# Mutating a minibinder against a Meiothermus nucleotidyl transferase domain protein

The target is a polymerase nucleotidyl transferase domain-containing protein from Meiothermus.

Target sequence: MTIRERILKQLDALSPAQLAELLDDLEARTRPPLNKEAVLALREPIRALAQRYGVERLWLFGSVVRGTAQAGSDVDFLAQFARAKLEDRLDFKEGLEALLGWPVEVVEVAHLHPEVQESIWAEAVEL

Starting binder sequence: MNRFQMRRYLYFTLRNVYGLPKSAATDLVLLYTEFAEGPLDFERIPRHIERFERRYGPRHEEGLRRGIEFILIQIARAKAAQ

Co-folded model of the target and the binder:
């Protein structure tokens, strides 16, 4: 029995909740990662979202900028919030995820650990 | 323990002891930052907990319950020390 045949046989044993989780995992594993150009093509709606939630400055960093992103990689943003409440940080992250169709992490400048600041700033691309 | 060390400790505990995904651990550390390092707000805290339960609860119910309890305890400890 091939690996494919074994997988198909086991699908009959899964609950609807298990199937939903499996589908999410498969889509994440097979979806090509966003690249830097794809993110930058959305620069204007990203800026509009940032303005809505009080983000003064925004950068892209991490594997997307370095060109090393793989299936399952987050898109990493560094944000400087003007006067942020927790709600704004959470809403901004979810808004970016909806806009990009991809998992997003948002790191606040004020929360950067000193050990990583030099490397992040060396690669960061301002939006 | 300074603020960077505390956030790091909280994050790794949420990830490694309670098995939470990166996004949930990040959000719970932000909850700590908001209410341990700033003023308490007993109307907002339950609303954020409900938000986290909706977003992460379906896949992470037990880990999220324990992680929230852990973070609320840490907020309480931080306030008691001020």
């Amino acid at each position: 029995m091939t690996i494919r045949e074994r997988i198909l046989k086991q699908l009959d044993a899964l609950s609807p909740a298990q199937l939903a989780e499996l589908l999410d995992d498969l889509e994440a594993r097979t979806r090509p990662p966003l690249n830097k150009e794809a993110v930058l093509a959305l620069r204007e709606p990203i800026r509009a979202l940032a303005q809505r939630y009080g983000v003064e400055r925004l950068w892209l960093f991490g594997s997307v900028v370095r060109g090393t992103a793989q299936a399952g990689s987050d898109v990493d943003f560094l944000a400087q919030f003007a006067r942020a409440k927790l709600e704004d940080r959470l809403d901004f992250k979810e808004g970016l995820e909806a806009l990009l169709g991809w998992p997003v992490e948002v790191v606040e400048v004020a929360h950067l650990h000193p050990e990583v600041q030099e490397s992040i700033w060396a690669e960061a691309v301002e939006l | 323990m300074n603020r960077f060390q505390m956030r790091r400790y909280l994050y790794f505990t949420l990830r490694n002891v309670y098995g939470l995904p990166k996004s949930a651990a990040t959000d719970l550390v932000l909850l700590y930052t908001e209410f341990a390092e700033g003023p308490l707000d007993f109307e907002r805290i339950p609303r954020h907990i409900e938000r986290f339960e909706r977003r992460y609860g379906p896949r992470h119910e037990e880990g999220l319950r324990r992680g929230i309890e852990f973070i609320l305890i840490q907020i309480a400890r931080a306030k008691a020390a001020q």

All structures and binding effects here are computational predictions, with no experimental measurements behind them.

## E34→K

Our calculations indicate that E34→K strongly disfavors complex formation relative to the parent sequence, the best design so far. In binder helix 2, E34 lies against the target's L86, hydrogen-bonds to its backbone and forms a salt bridge with R89, despite the like-charged E87 nearby. The candidate has no reliable pose, plausibly because lysine cannot accept that hydrogen bond and would repel R89. The parent sequence stays.

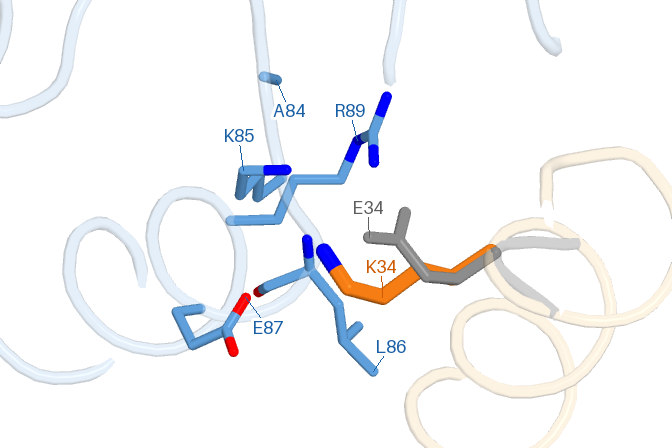
E34→K overlaid on the parent's pose near target K85, L86, E87 and R89, with the old side chain gray, the new one orange and target residues blue. Throughout, dashed lines are the polar contacts of just the one model drawn; a bond that most other predictions lack is treated as absent in the text.

## L31→I

The L31→I change sharply decreases predicted affinity and is discarded. Binder L31, in helix 2, rests on the target's L86, whereas the isoleucine candidate cannot be placed with confidence. Both side chains are hydrophobic, so isoleucine's branching close to the backbone may be the difficulty.

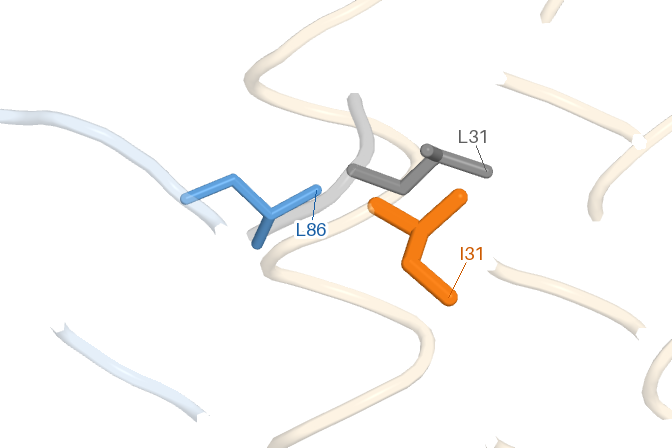
L31→I beside target L86.

## E34→S

Carrying E34→S, the binder is severely impaired in modelled binding, and E34 is retained. Again no dependable pose emerges. Serine brings no positive charge, so repulsion cannot explain both substitutions. More likely, the site needs glutamate's reach and its ability to accept a hydrogen bond from the target's L86 backbone.

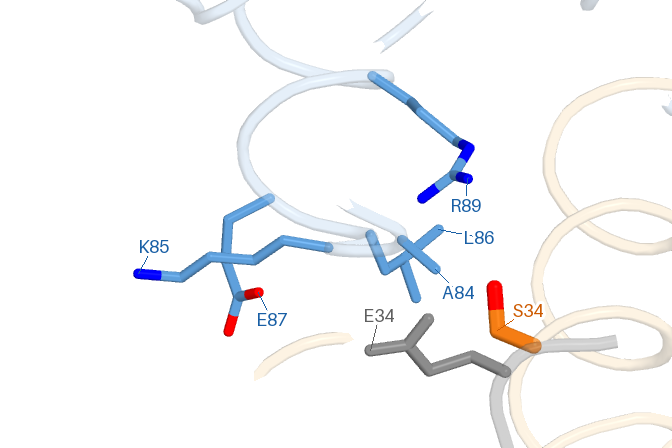
E34→S near target K85, L86, E87 and R89.

## F4→S

The binder with F4→S is predicted to underperform the parent sequence, which stays. In helix 1, the F4 ring covers the target's H111, L112, H113 and P114, while serine only grazes the last two. The smaller buried surface may account for the loss in this background.

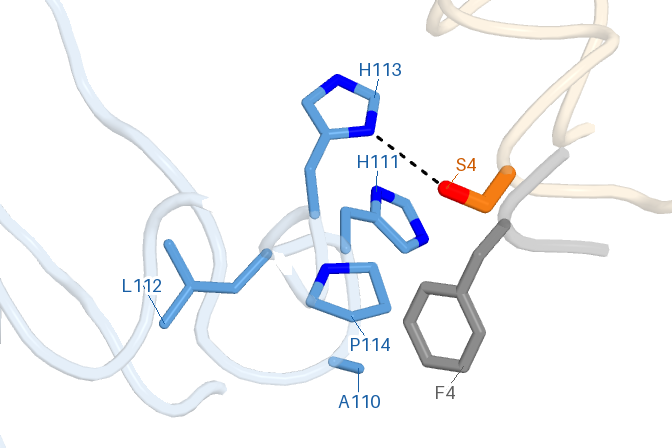
F4→S beside target residues A110 to P114.

## F52→L

For F52→L, the computed effect is highly unfavorable, and the mutation is dropped. Binder F52, in helix 3, sits against the target's L90. Leucine holds no lasting contact, and new packing between binder T26 and target E105 does not compensate. Reaching L90 appears to take the larger aromatic side chain.

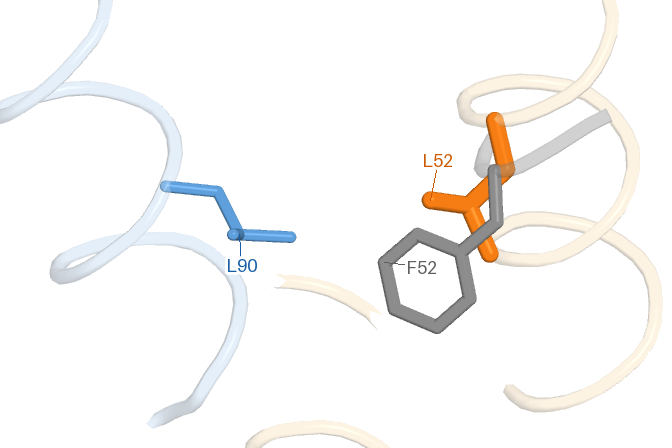
F52→L beside target L90.

## R59→L

Our calculations indicate that R59→L disfavors complex formation, so the parent sequence is unchanged. Binder R59, in helix 3, forms a salt bridge with the target's D25. Leucine is shorter and uncharged and finds no consistent partner, suggesting that the charge pairing matters.

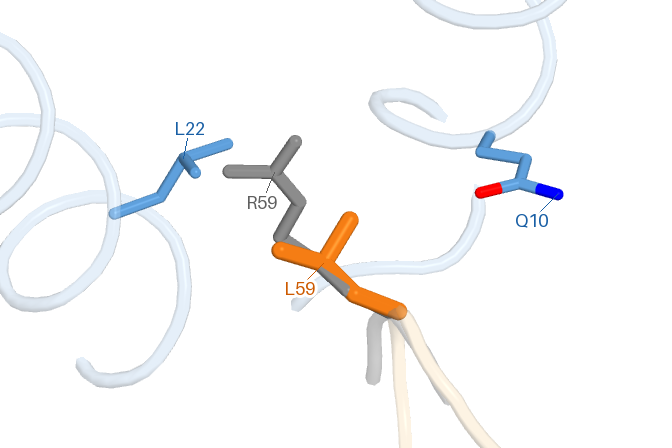
R59→L near target Q10 and L22, with the old binder overlaid on the new pose.

## H48→N

The H48→N change increases predicted affinity, and this candidate becomes the parent sequence. At this helix 3 position, both histidine and asparagine nestle against the target's L86 and E87 and hydrogen-bond to E87. The compact amide may fit more comfortably, but the contacts themselves do not explain the gain.

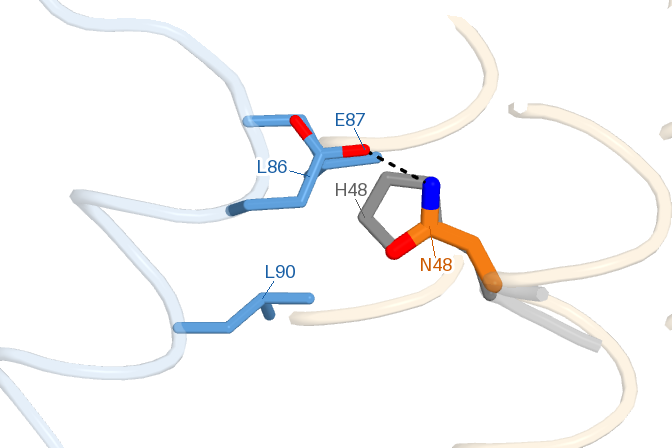
H48→N beside target L86, E87 and L90.

## I73→T

Carrying I73→T, the binder is improved in modelled binding, so the mutation joins N48 in the parent sequence. Neither side chain at this helix 4 position stays in contact with the target. Elsewhere, binder R59 leaves the target's E21, settles against L23 and gains a salt bridge with E27. Any benefit is presumably indirect, perhaps through a shift in the binder's helices.

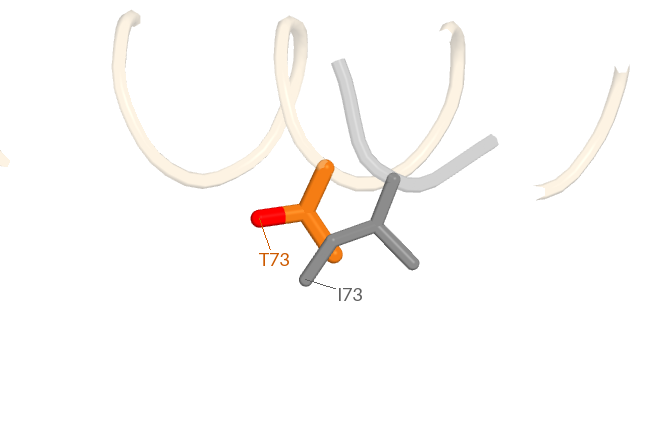
I73→T, with no target residue close enough to draw.

## R59→L with N48 and T73

The binder with R59→L is expected to underperform this parent sequence too, and arginine stays. Binder R59 now lies along the target's A20 and L23 and forms salt bridges with D24 and E27. Leucine touches only L22, although binder E34 regains a salt bridge with target R89. Both tests suggest that this acidic target helix prefers a long, positive side chain.

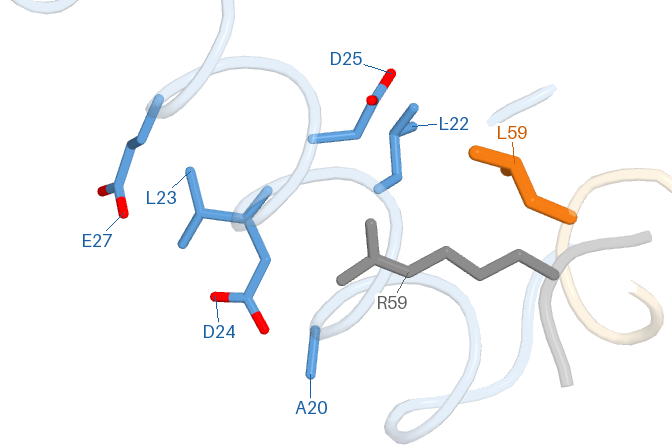
R59→L near target A20, L22, L23, D24, D25 and E27.

## E53→Q

For E53→Q, the computed effect is about neutral, and the parent sequence is kept. Neither residue at this helix 3 position engages the target steadily, so removing the charge breaks no persistent interaction across the interface.

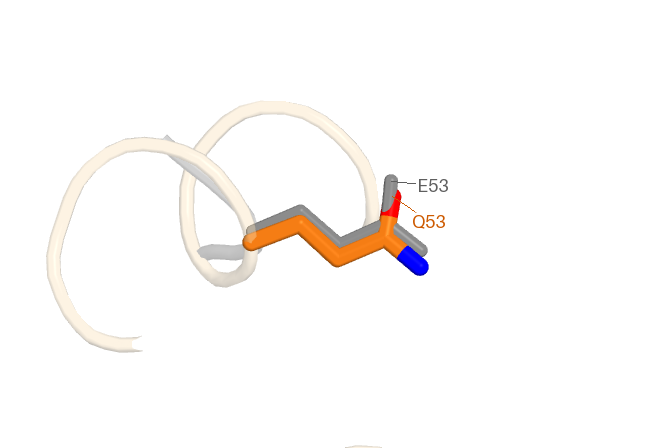
E53→Q, with no target residue within drawing range.

## R55→H

Our calculations indicate that R55→H strongly disfavors complex formation, and it is set aside. From helix 3, R55 forms salt bridges with the target's E94 and E97, despite the positive K93 nearby. Histidine, shorter and mostly neutral, merely brushes both glutamates, which probably drives the loss. Binder Y56 gains a hydrogen bond to target K93, but binder F4 loses target L112 and binder E34 loses its bond to the L86 backbone.

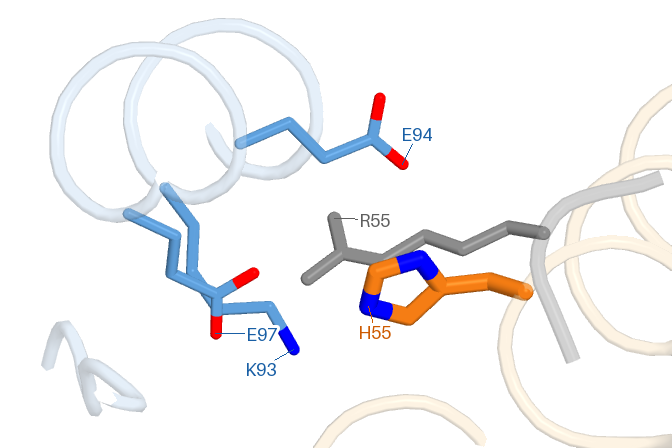
R55→H beside target K93, E94 and E97.

## Y11→K

The Y11→K change leaves predicted affinity about the same and is not carried forward. Binder Y11, in helix 1, has no regular target partner, whereas lysine forms a salt bridge with the target's E105. Binder K22 also picks up target D74 and E105. These additions may only repay the cost of taking charged groups out of water.

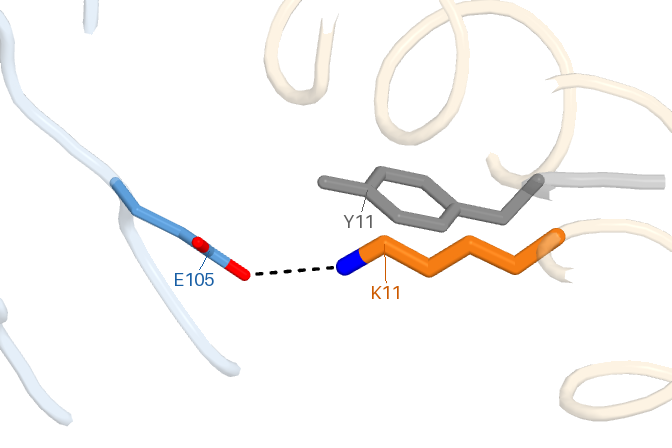
Y11→K beside target E105.

## E50→A

Carrying E50→A, the binder is essentially unchanged in modelled binding, and the parent sequence stands. Neither glutamate nor alanine maintains a target contact from this helix 3 position, which likely explains the tolerance.

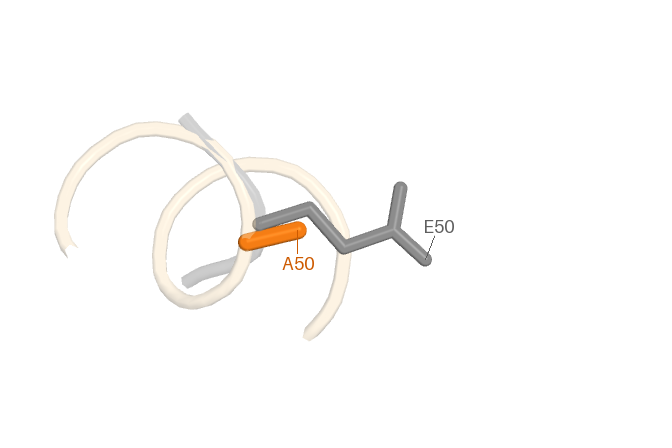
E50→A, with no target residue near enough to show.

## R7→V

The binder with R7→V is predicted to underperform the parent sequence and is dropped. In helix 1, R7 leans on the target's H111. Valine loses that contact, and binder F4 also slips off target L112. Arginine probably serves here through its length, since it makes no salt bridge with the target.

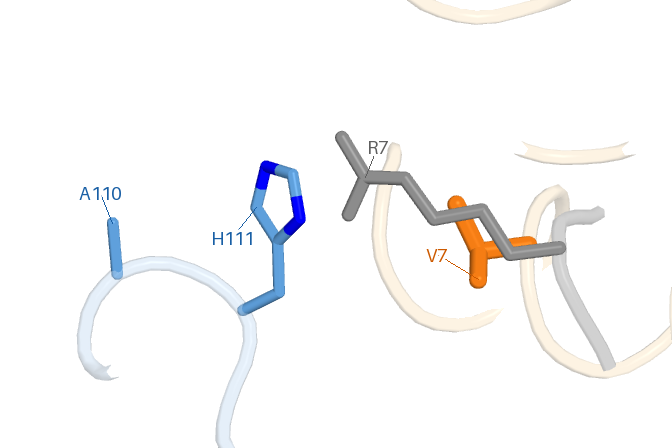
R7→V near target A110 and H111.

## Q74→E

For Q74→E, the computed effect is negligible, so glutamine remains. This helix 4 position has no stable target contact before or after, and the added negative charge apparently goes unnoticed.

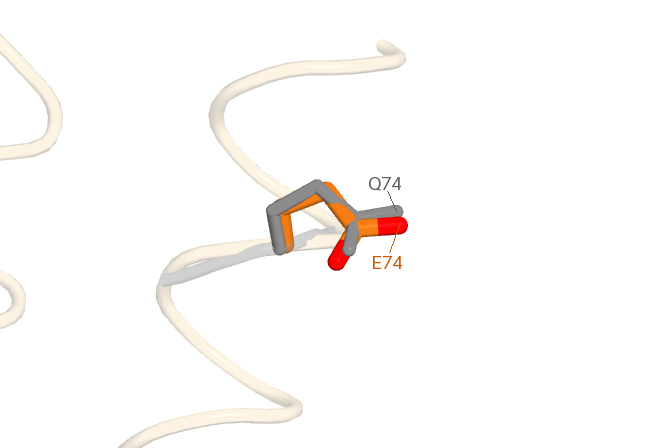
Q74→E, with no target residue close enough to draw.

## T26→S

Our calculations indicate that T26→S is roughly neutral toward complex formation, and it is not adopted. Binder T26, in helix 2, skims the target's K93, E105 and V106, while serine hydrogen-bonds to E105. Water competes for such bonds, which may be why this one brings no clear gain.

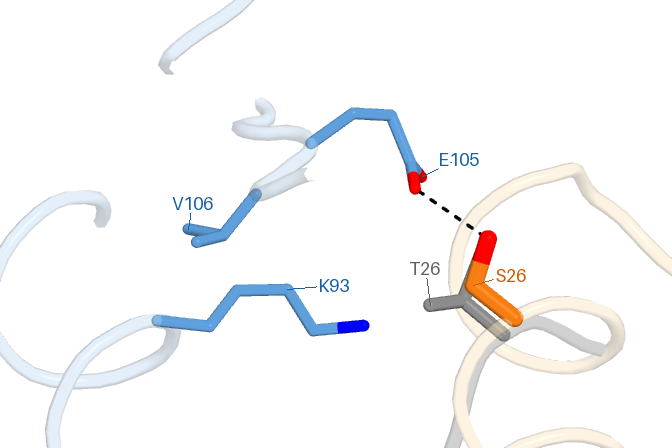
T26→S near target K93, E105 and V106.

## N48→H

The N48→H change decreases predicted affinity, so asparagine stays. Histidine keeps the same contacts with the target's L86 and E87, and binder L31 even regains its packing on L86. The preference for asparagine thus holds with T73 present, though the contacts still do not account for it.

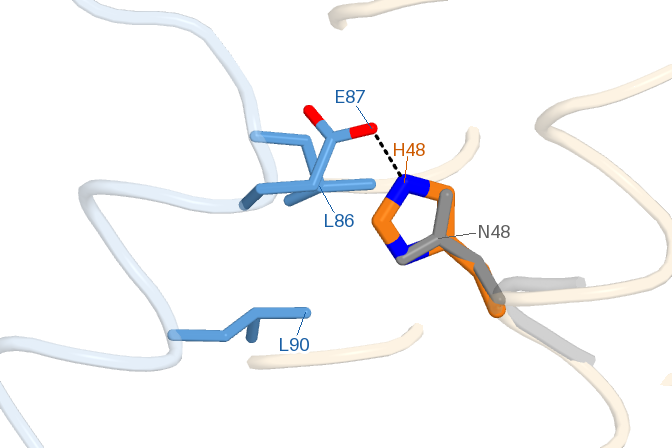
N48→H beside target L86, E87 and L90.

## F4→S with N48 and T73

Carrying F4→S, the binder is about level with this parent sequence in modelled binding, and F4 is retained. As before, serine trades the ring's packing on target H111 to P114 for glancing contact with H113 and P114. The contacts do not reveal why the earlier penalty disappears, so the ring's value seems to depend on the background.

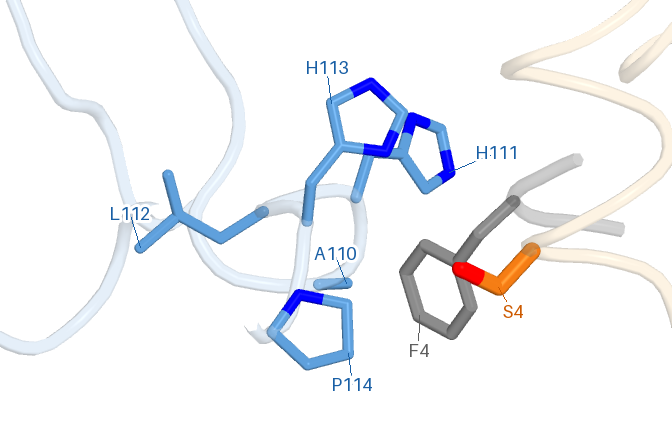
F4→S beside target residues A110 to P114.

## N48→K

The binder with N48→K is predicted to fall far below the parent sequence and is discarded. Binder N48 packs against the target's L86 and E87 and hydrogen-bonds to E87, but the lysine candidate has no trustworthy pose. Although its charge complements E87, lysine may be too long for the site or too costly to bury beside L86.

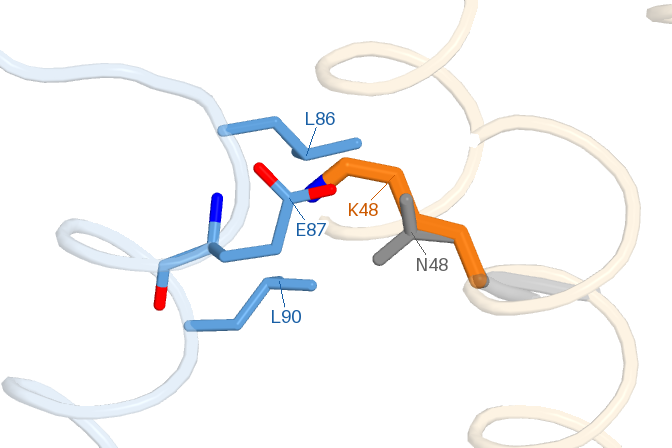
N48→K overlaid on the parent's pose near target L86, E87 and L90.

## The resulting design and the target's preferences

The best design carries H48→N and I73→T. It is predicted to bind far better than the starting binder, with a confidently modelled interface.

Final binder sequence: MNRFQMRRYLYFTLRNVYGLPKSAATDLVLLYTEFAEGPLDFERIPRNIERFERRYGPRHEEGLRRGIEFILTQIARAKAAQ

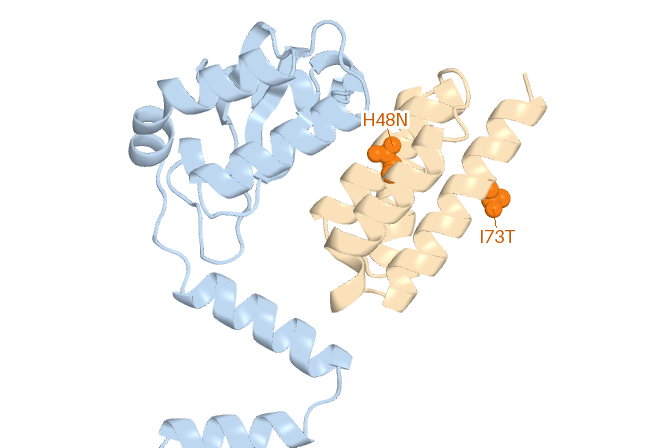
The final complex, with the target pale blue, the binder pale orange and side chains that differ from the start as orange spheres.

The predictions favor hydrophobic cover for the target's L86 and L90, with phenylalanine over leucine at binder position 52 and leucine over isoleucine at 31, although L31 is not a steady contact in the final model. Beside target L86 and E87, they favor glutamate at binder position 34 and the compact asparagine at 48. Lysine at either position, or serine at 34, is best avoided.

The target's acidic patches call for long, positive side chains: binder R55 for E94 and E97, and binder R59 for D24 and E27. Binder R8, D27, R44 and R51 add modelled salt bridges, but none was tested by mutation. Near target H111, the predictions favor arginine over valine at binder position 7, while the ring at 4 helps in only one of two backgrounds.

Away from the interface, threonine is favored at binder position 73, apparently indirectly, and the mutations tried at 50, 53 and 74 make little difference. New polar contacts to target E105 from binder positions 11 or 26 bring no clear predicted benefit.